Researcher: This site mixes greasy side chains with hydroxyl groups and exposed backbone, so a binder has to cover the nonpolar surface while offering hydrogen bonds to polar groups that lose their water. The target is a bacterial aminomethyltransferase C-terminal domain-containing protein.

Target sequence: MLRKIRDEGPSRKLAAFSMIGRGIPRHGYVISDGQNAIGEVSSGGPSPTLDMNIGMGYVPIEYSTLGSTIFIEIRGRPVEAKVTTLPFYTRRRNA

Starting minibinder, 74 residues: QHLSRADLILLAKMLAEEAARQGNDDFTGSLEDGRAILTLDKDILTINFKDDDPVTFRLRPMGKGDYEFEMIDQ

A model of the two together, with the target as the first chain:
């Protein structure tokens, strides 16, 4: 019997974050807890009104607490970021 | 503590782009506890703000998962 039970992955949330350290988060960059990879950056760029960079990325739920610290791997170094908001979205349309 | 209008627009674009990459072209979302409410309907992104005028963009795929946003006057 070949039954492949595929976990759809651990529960993940899209979280928005601000960079505390220097660097621009880019699509595909690794998100870590400082030691281990936990997620991936979806998008990022410089803030138009703040002297800081911001981004979004998927992380496990336990790493999505507002105000918590995560790290973005930029050029091989973990760069500190802070979770700022959790976008609330979802709507599936049977189309 | 809260993001500027321009920052909320940037985050809304990022969210819409990610949804579009996943083929989700019909969703409603919110940022900062409802300070910005966004709706993607096919290629039209509308962002409504609690205390400011809305803004609307048309998304254009540029290939390889990239999108361009064209502001639409009402």
């Amino acid at each position: 019997m070949l039954r492949k039970i595929r976990d759809e992955g651990p529960s993940r949330k899209l979280a928005a974050f601000s960079m505390i350290g220097r660097g621009i988060p880019r699509h595909g960059y690794v998100i870590s807890d400082g030691q281990n990879a936990i997620g991936e950056v979806s998008s990022g760029g410089p803030s138009p009104t703040l002297d800081m960079n911001i981004g979004m990325g998927y992380v496990p739920i336990e790493y999505s607490t507002l105000g918590s610290t995560i790290f973005i791997e930029i050029r091989g170094r973990p760069v500190e970021a802070k979770v700022t908001t959790l976008p609330f979205y979802t709507r599936r349309r049977n189309a | 503590q809260h993001l500027s209008r321009a920052d909320l627009i940037l985050l809304a674009k990022m969210l819409a782009e990610e949804a579009a990459r996943q083929g989700n072209d019909d969703f409603t979302g919110s940022l900062e506890d409802g300070r910005a409410i966004l709706t993607l309907d096919k290629d039209i992104l509308t962002i409504n703000f609690k205390d400011d005028d809305p803004v609307t963009f048309r998304l254009r795929p540029m290939g390889k998962g990239d999108y361009e946003f064209e502001m639409i006057d009402q």

What kind of evidence is there?

Modeller: All structures and outcomes here are computed predictions, with no binding measurements behind them. Each mutant is built on and compared with the working design, the best one so far.

Researcher: What does D7T do in the binder's first helix?

Modeller: It gives a poorer predicted binder. D7 hydrogen-bonds to target S47 and T49, whereas the mutant cannot be placed reliably. Neutral, branched threonine may be a poor stand-in for a carboxylate accepting these bonds.

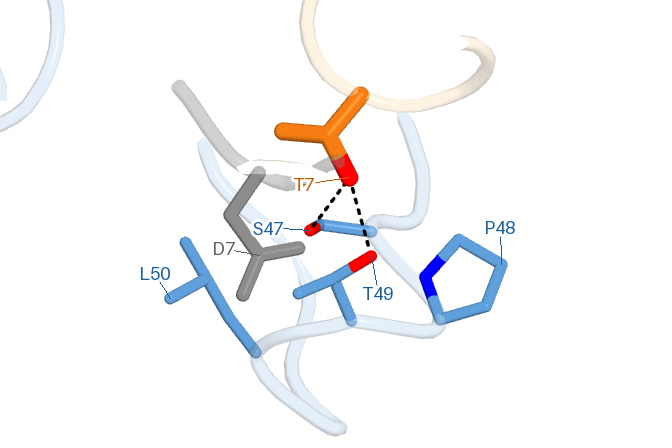
D7T near target S47, P48, T49 and L50, with the old side chain gray, the new one orange and target residues blue. The close-ups each come from a single predicted structure, whose polar contacts are dashed; the description keeps to bonds found in a majority of the models.

Researcher: And S30N, in the binder's first strand?

Modeller: It is predicted to be deleterious. S30 pairs backbone to backbone with target F88, and the mutant's position is uncertain. Asparagine has the same backbone groups, so that contact does not explain the result.

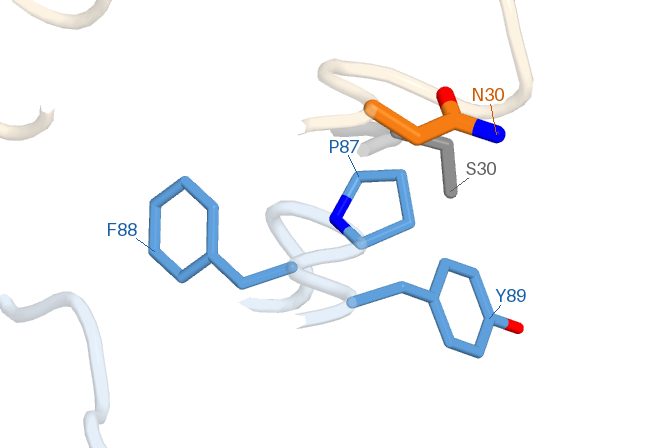
S30N beside target P87, F88 and Y89.

Researcher: What about D7R?

Modeller: The mutant is predicted to bind more weakly, and has no dependable docking arrangement. Arginine is long and positive, and its side chain donates hydrogen bonds, so it probably cannot replace aspartate at target S47 and T49.

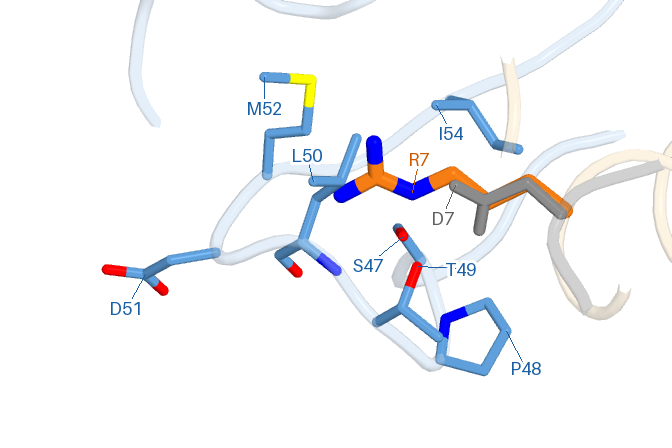
D7R overlaid on the earlier design's pose, near target S47, T49 and D51.

Researcher: How does L15D fare in the helix?

Modeller: It is a poorer predicted binder. L15 rests against target M56, P87 and Y89, while aspartate yields no trustworthy complex. Burying a charge on that largely nonpolar patch is probably costly.

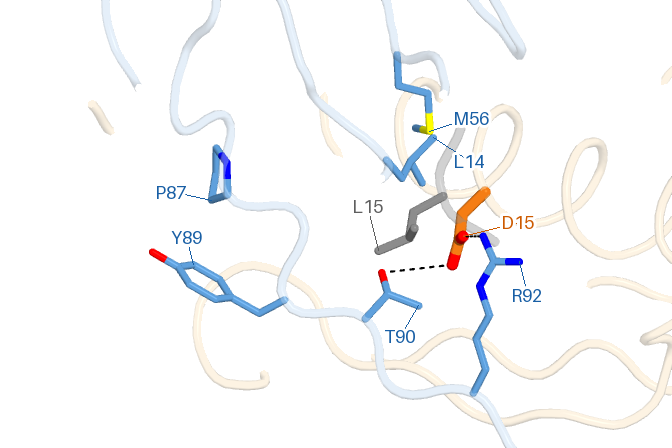
L15D with target M56, P87 and Y89.

Researcher: Further along the helix, what of R21L?

Modeller: Weaker binding is predicted. R21 hydrogen-bonds to the backbone of target S42, which a leucine side chain cannot do. That may be why the mutant's placement becomes unclear.

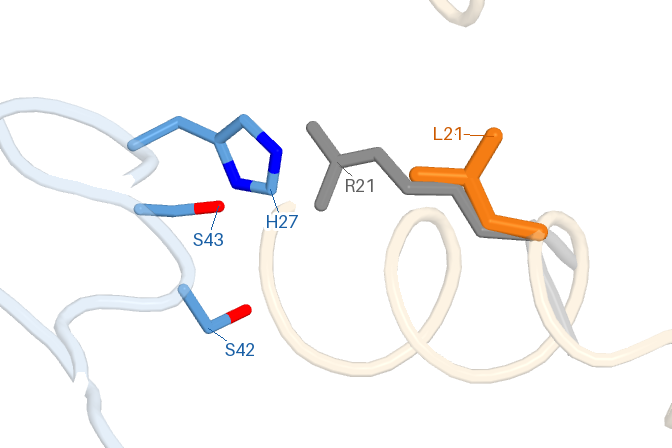
R21L superimposed on the earlier design's pose, near target H27, S42 and S43.

Researcher: What happens with E18P?

Modeller: The substitution is predicted to be deleterious. E18 hydrogen-bonds to target S42 and Y58 and leans on that tyrosine; with proline, no reliable binding mode emerges. Proline removes the carboxylate and may also distort the helix.

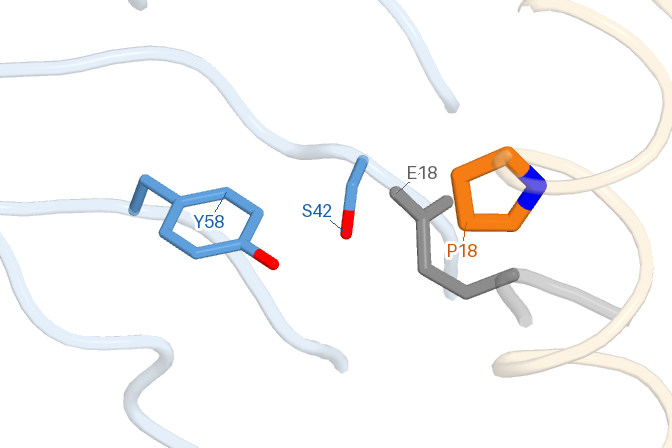
E18P facing target S42 and Y58.

Researcher: And L11D, on the same helix?

Modeller: That makes a poorer predicted binder. L11 nestles against target A16, I54 and M56, and the mutant's contacts are unresolved. These nonpolar side chains presumably cannot compensate aspartate for the water it would shed.

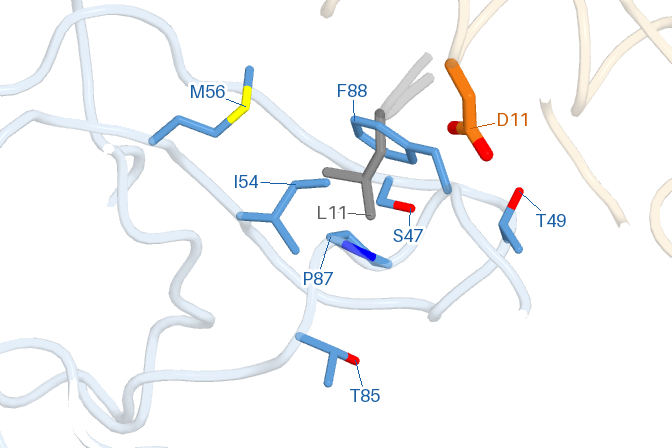
L11D near target I54, M56 and P87.

Researcher: What does F27L do in the strand?

Modeller: It is predicted to bind more weakly. F27 lies against target Y89, but the leucine mutant has no well-defined placement. A shorter, branched side chain may fit that ring less well.

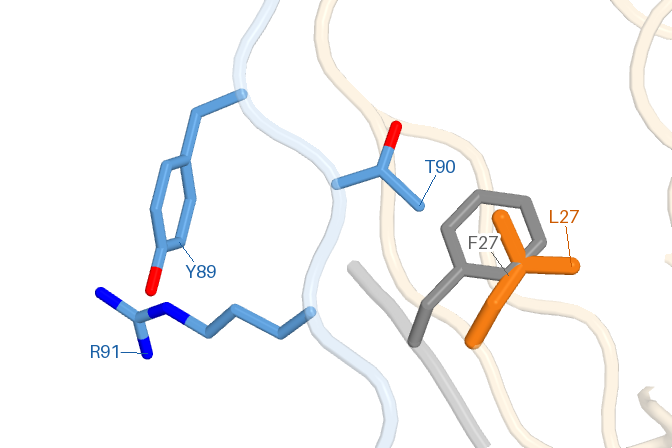
F27L alongside target Y89, T90 and R91.

Researcher: How about E18L?

Modeller: This is predicted to be deleterious, and the complex becomes uncertain. Leucine suits helices but cannot make glutamate's hydrogen bonds to target S42 and Y58, which suggests that the polar contacts themselves matter.

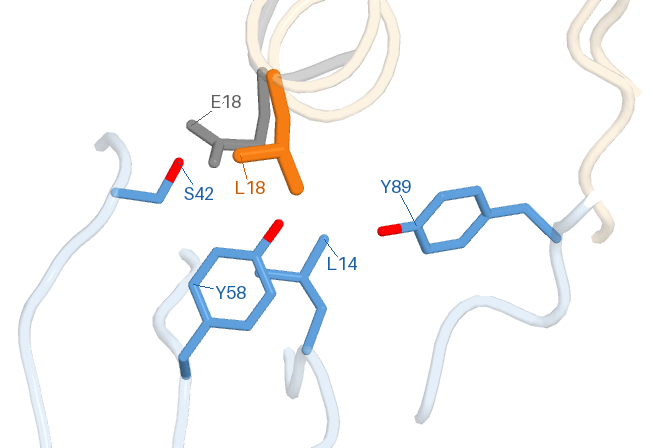
E18L laid over the earlier design's pose, near target S42, Y58 and Y89.

Researcher: And E18D?

Modeller: It is a better predicted binder and becomes the working design. D18 keeps the hydrogen bonds to target S42 and Y58, adds one to Y89, and sits against S42 as well as Y58. Elsewhere, binder E17 gains a hydrogen bond to target S43, and binder R21 meets target H27. The shorter acid may let the helix settle more snugly.

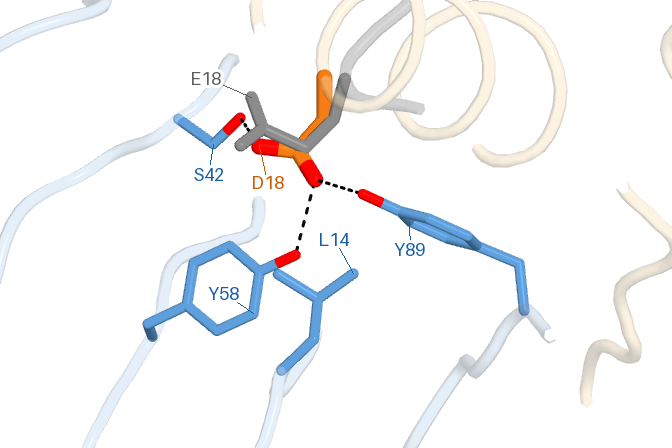
E18D among target L14, S42, Y58 and Y89.

Researcher: On that background, what does F27E do?

Modeller: It is predicted to weaken binding. Where F27 contacts target Y89, glutamate leaves no credible arrangement to inspect. A charged group is probably a poor cover for the aromatic ring.

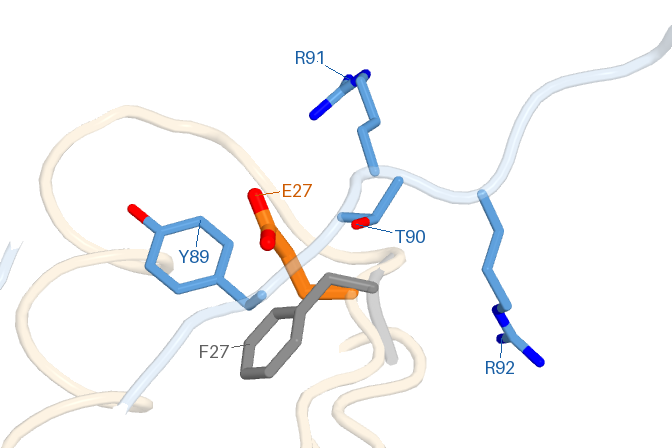
F27E overlaid on the earlier design's pose, beside target Y89, R91 and R92.

Researcher: What about L15D with D18 present?

Modeller: The mutant is a far poorer predicted binder. L15 still touches target M56, P87 and Y89 in the working design, and aspartate again leaves the docking in doubt. Besides the cost of burial, it may repel binder D18, one helical turn away.

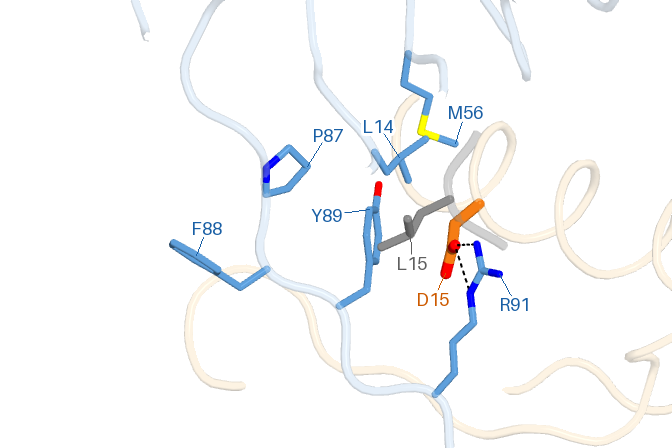
L15D near target L14, M56, P87 and Y89.

Researcher: What of N24I, in the loop between the binder's helix and strand?

Modeller: It is predicted to be beneficial, and joins E18D in the working design. N24 touches target R91, whereas I24 lies against target Y89. A nonpolar side chain plausibly shields that ring better.

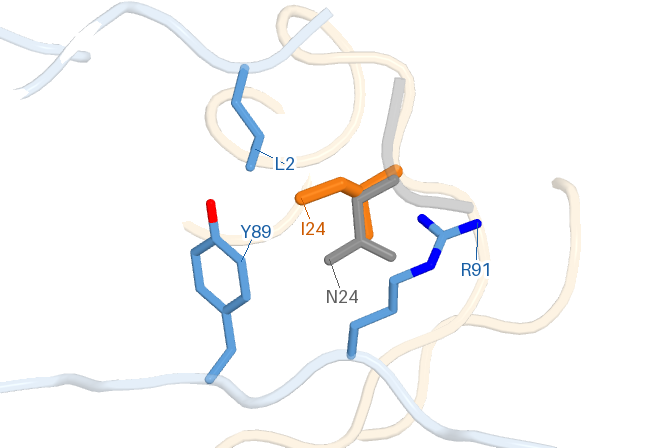
N24I with target L2, Y89 and R91.

Researcher: How does F27M fare?

Modeller: Tighter binding is predicted, so it too is carried forward. M27 retains phenylalanine's contact with target Y89, and binder D18 now also presses against that tyrosine. Flexible, unbranched methionine may adapt to the ring better than phenylalanine or leucine, without glutamate's charge.

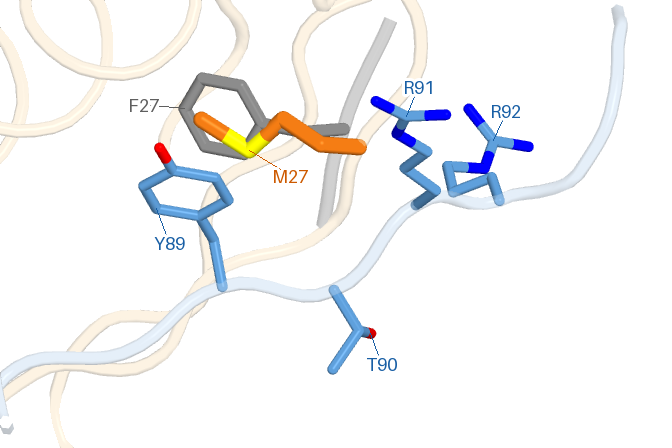
F27M beside target Y89, T90, R91 and R92.

Researcher: And I24E?

Modeller: It is predicted to be strongly deleterious. I24 by now touches both target Y89 and R91; E24 stays against R91 and forms a salt bridge with it, but leaves Y89. Binder L15 gains contact with target M56, while binder S4 loses packing against target T49, as do binder A6 and D7 against target P48. The salt bridge apparently cannot repay these losses, perhaps because water competes for the charges.

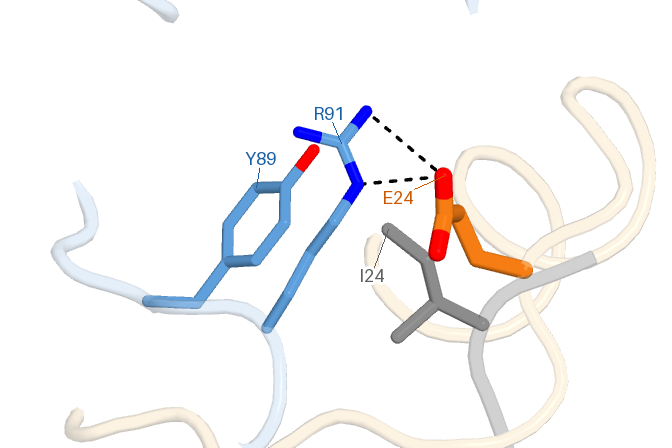
I24E next to target Y89 and R91.

Researcher: What does the reversion D18E do?

Modeller: The mutant is predicted to bind much more weakly. E18 still hydrogen-bonds to target S42 and Y58, but lacks aspartate's bond and packing with Y89. Binder A19 and Q22 also lose hold of that tyrosine, and binder L15 shifts from target P87 to M56. One extra methylene seems to unsettle the whole neighborhood.

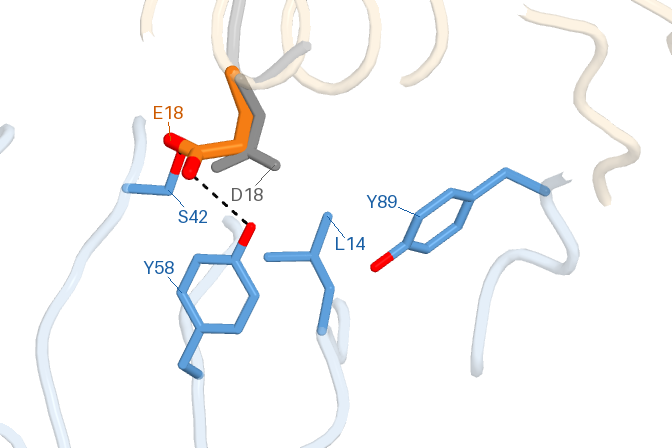
D18E among target L14, S42, Y58 and Y89.

Researcher: What about R21I?

Modeller: It gives a much poorer predicted binder. R21 now lies against target H27 and hydrogen-bonds to S42, including its backbone, and to S43. The mutant cannot be positioned with confidence, probably because isoleucine has neither the reach nor the donor groups for these contacts.

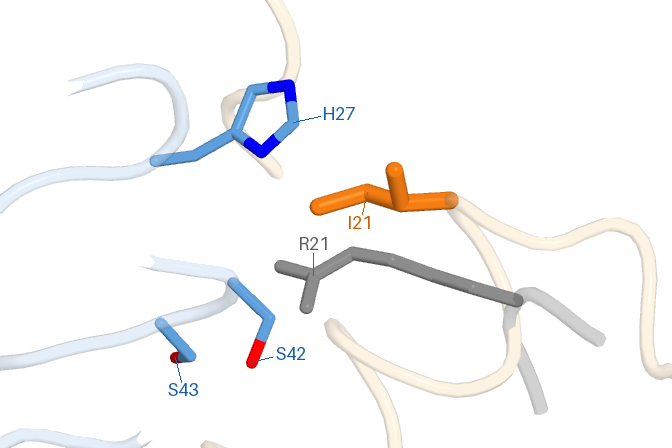
R21I facing target H27, S42 and S43.

Researcher: Which design comes out best overall?

Modeller: E18D+N24I+F27M, a far better predicted binder than the start, with a confidently modelled interface.

Its sequence is: QHLSRADLILLAKMLAEDAARQGIDDMTGSLEDGRAILTLDKDILTINFKDDDPVTFRLRPMGKGDYEFEMIDQ

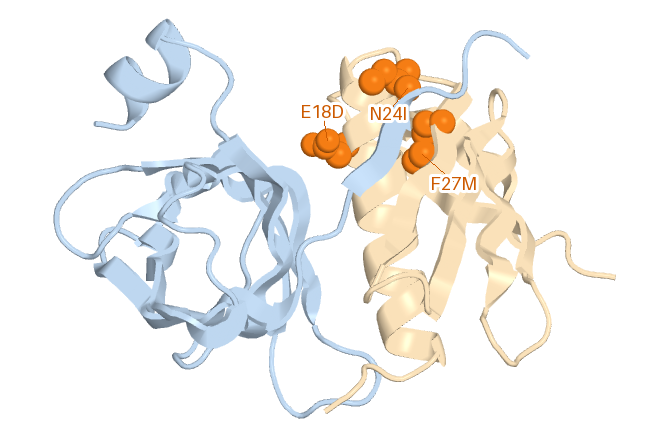
The final complex, with the target pale blue, the binder pale orange and the E18D+N24I+F27M side chains as orange spheres.

Researcher: So what does this target want from a binder?

Modeller: The predictions favor a helix with a nonpolar middle and polar anchors on either side. Binder L10, L11 and M14 cover the patch around target I54 and M56, while binder L15 meets target P87 and Y89. At one end, aspartate at binder position 7 engages target S47 and T49. At the other, a short acid at 18 links target S42, Y58 and Y89, and arginine at 21 reaches target H27, S42 and S43.

They also favor nonpolar cover for target Y89, from isoleucine at binder position 24 and methionine at 27. Alongside, binder D26, T28 and S30 pair through their backbones with target R92, T90 and F88, respectively, and serine is preferred to asparagine at 30.

The predictions argue against acids at binder positions 11, 15, 24 and 27, leucine at 27, threonine or arginine at 7, and aliphatic replacements or proline for the acid at 18. Leucine and isoleucine are likewise disfavored at 21. Length matters as well as chemistry: at 18, aspartate is favored over glutamate despite their equal charge.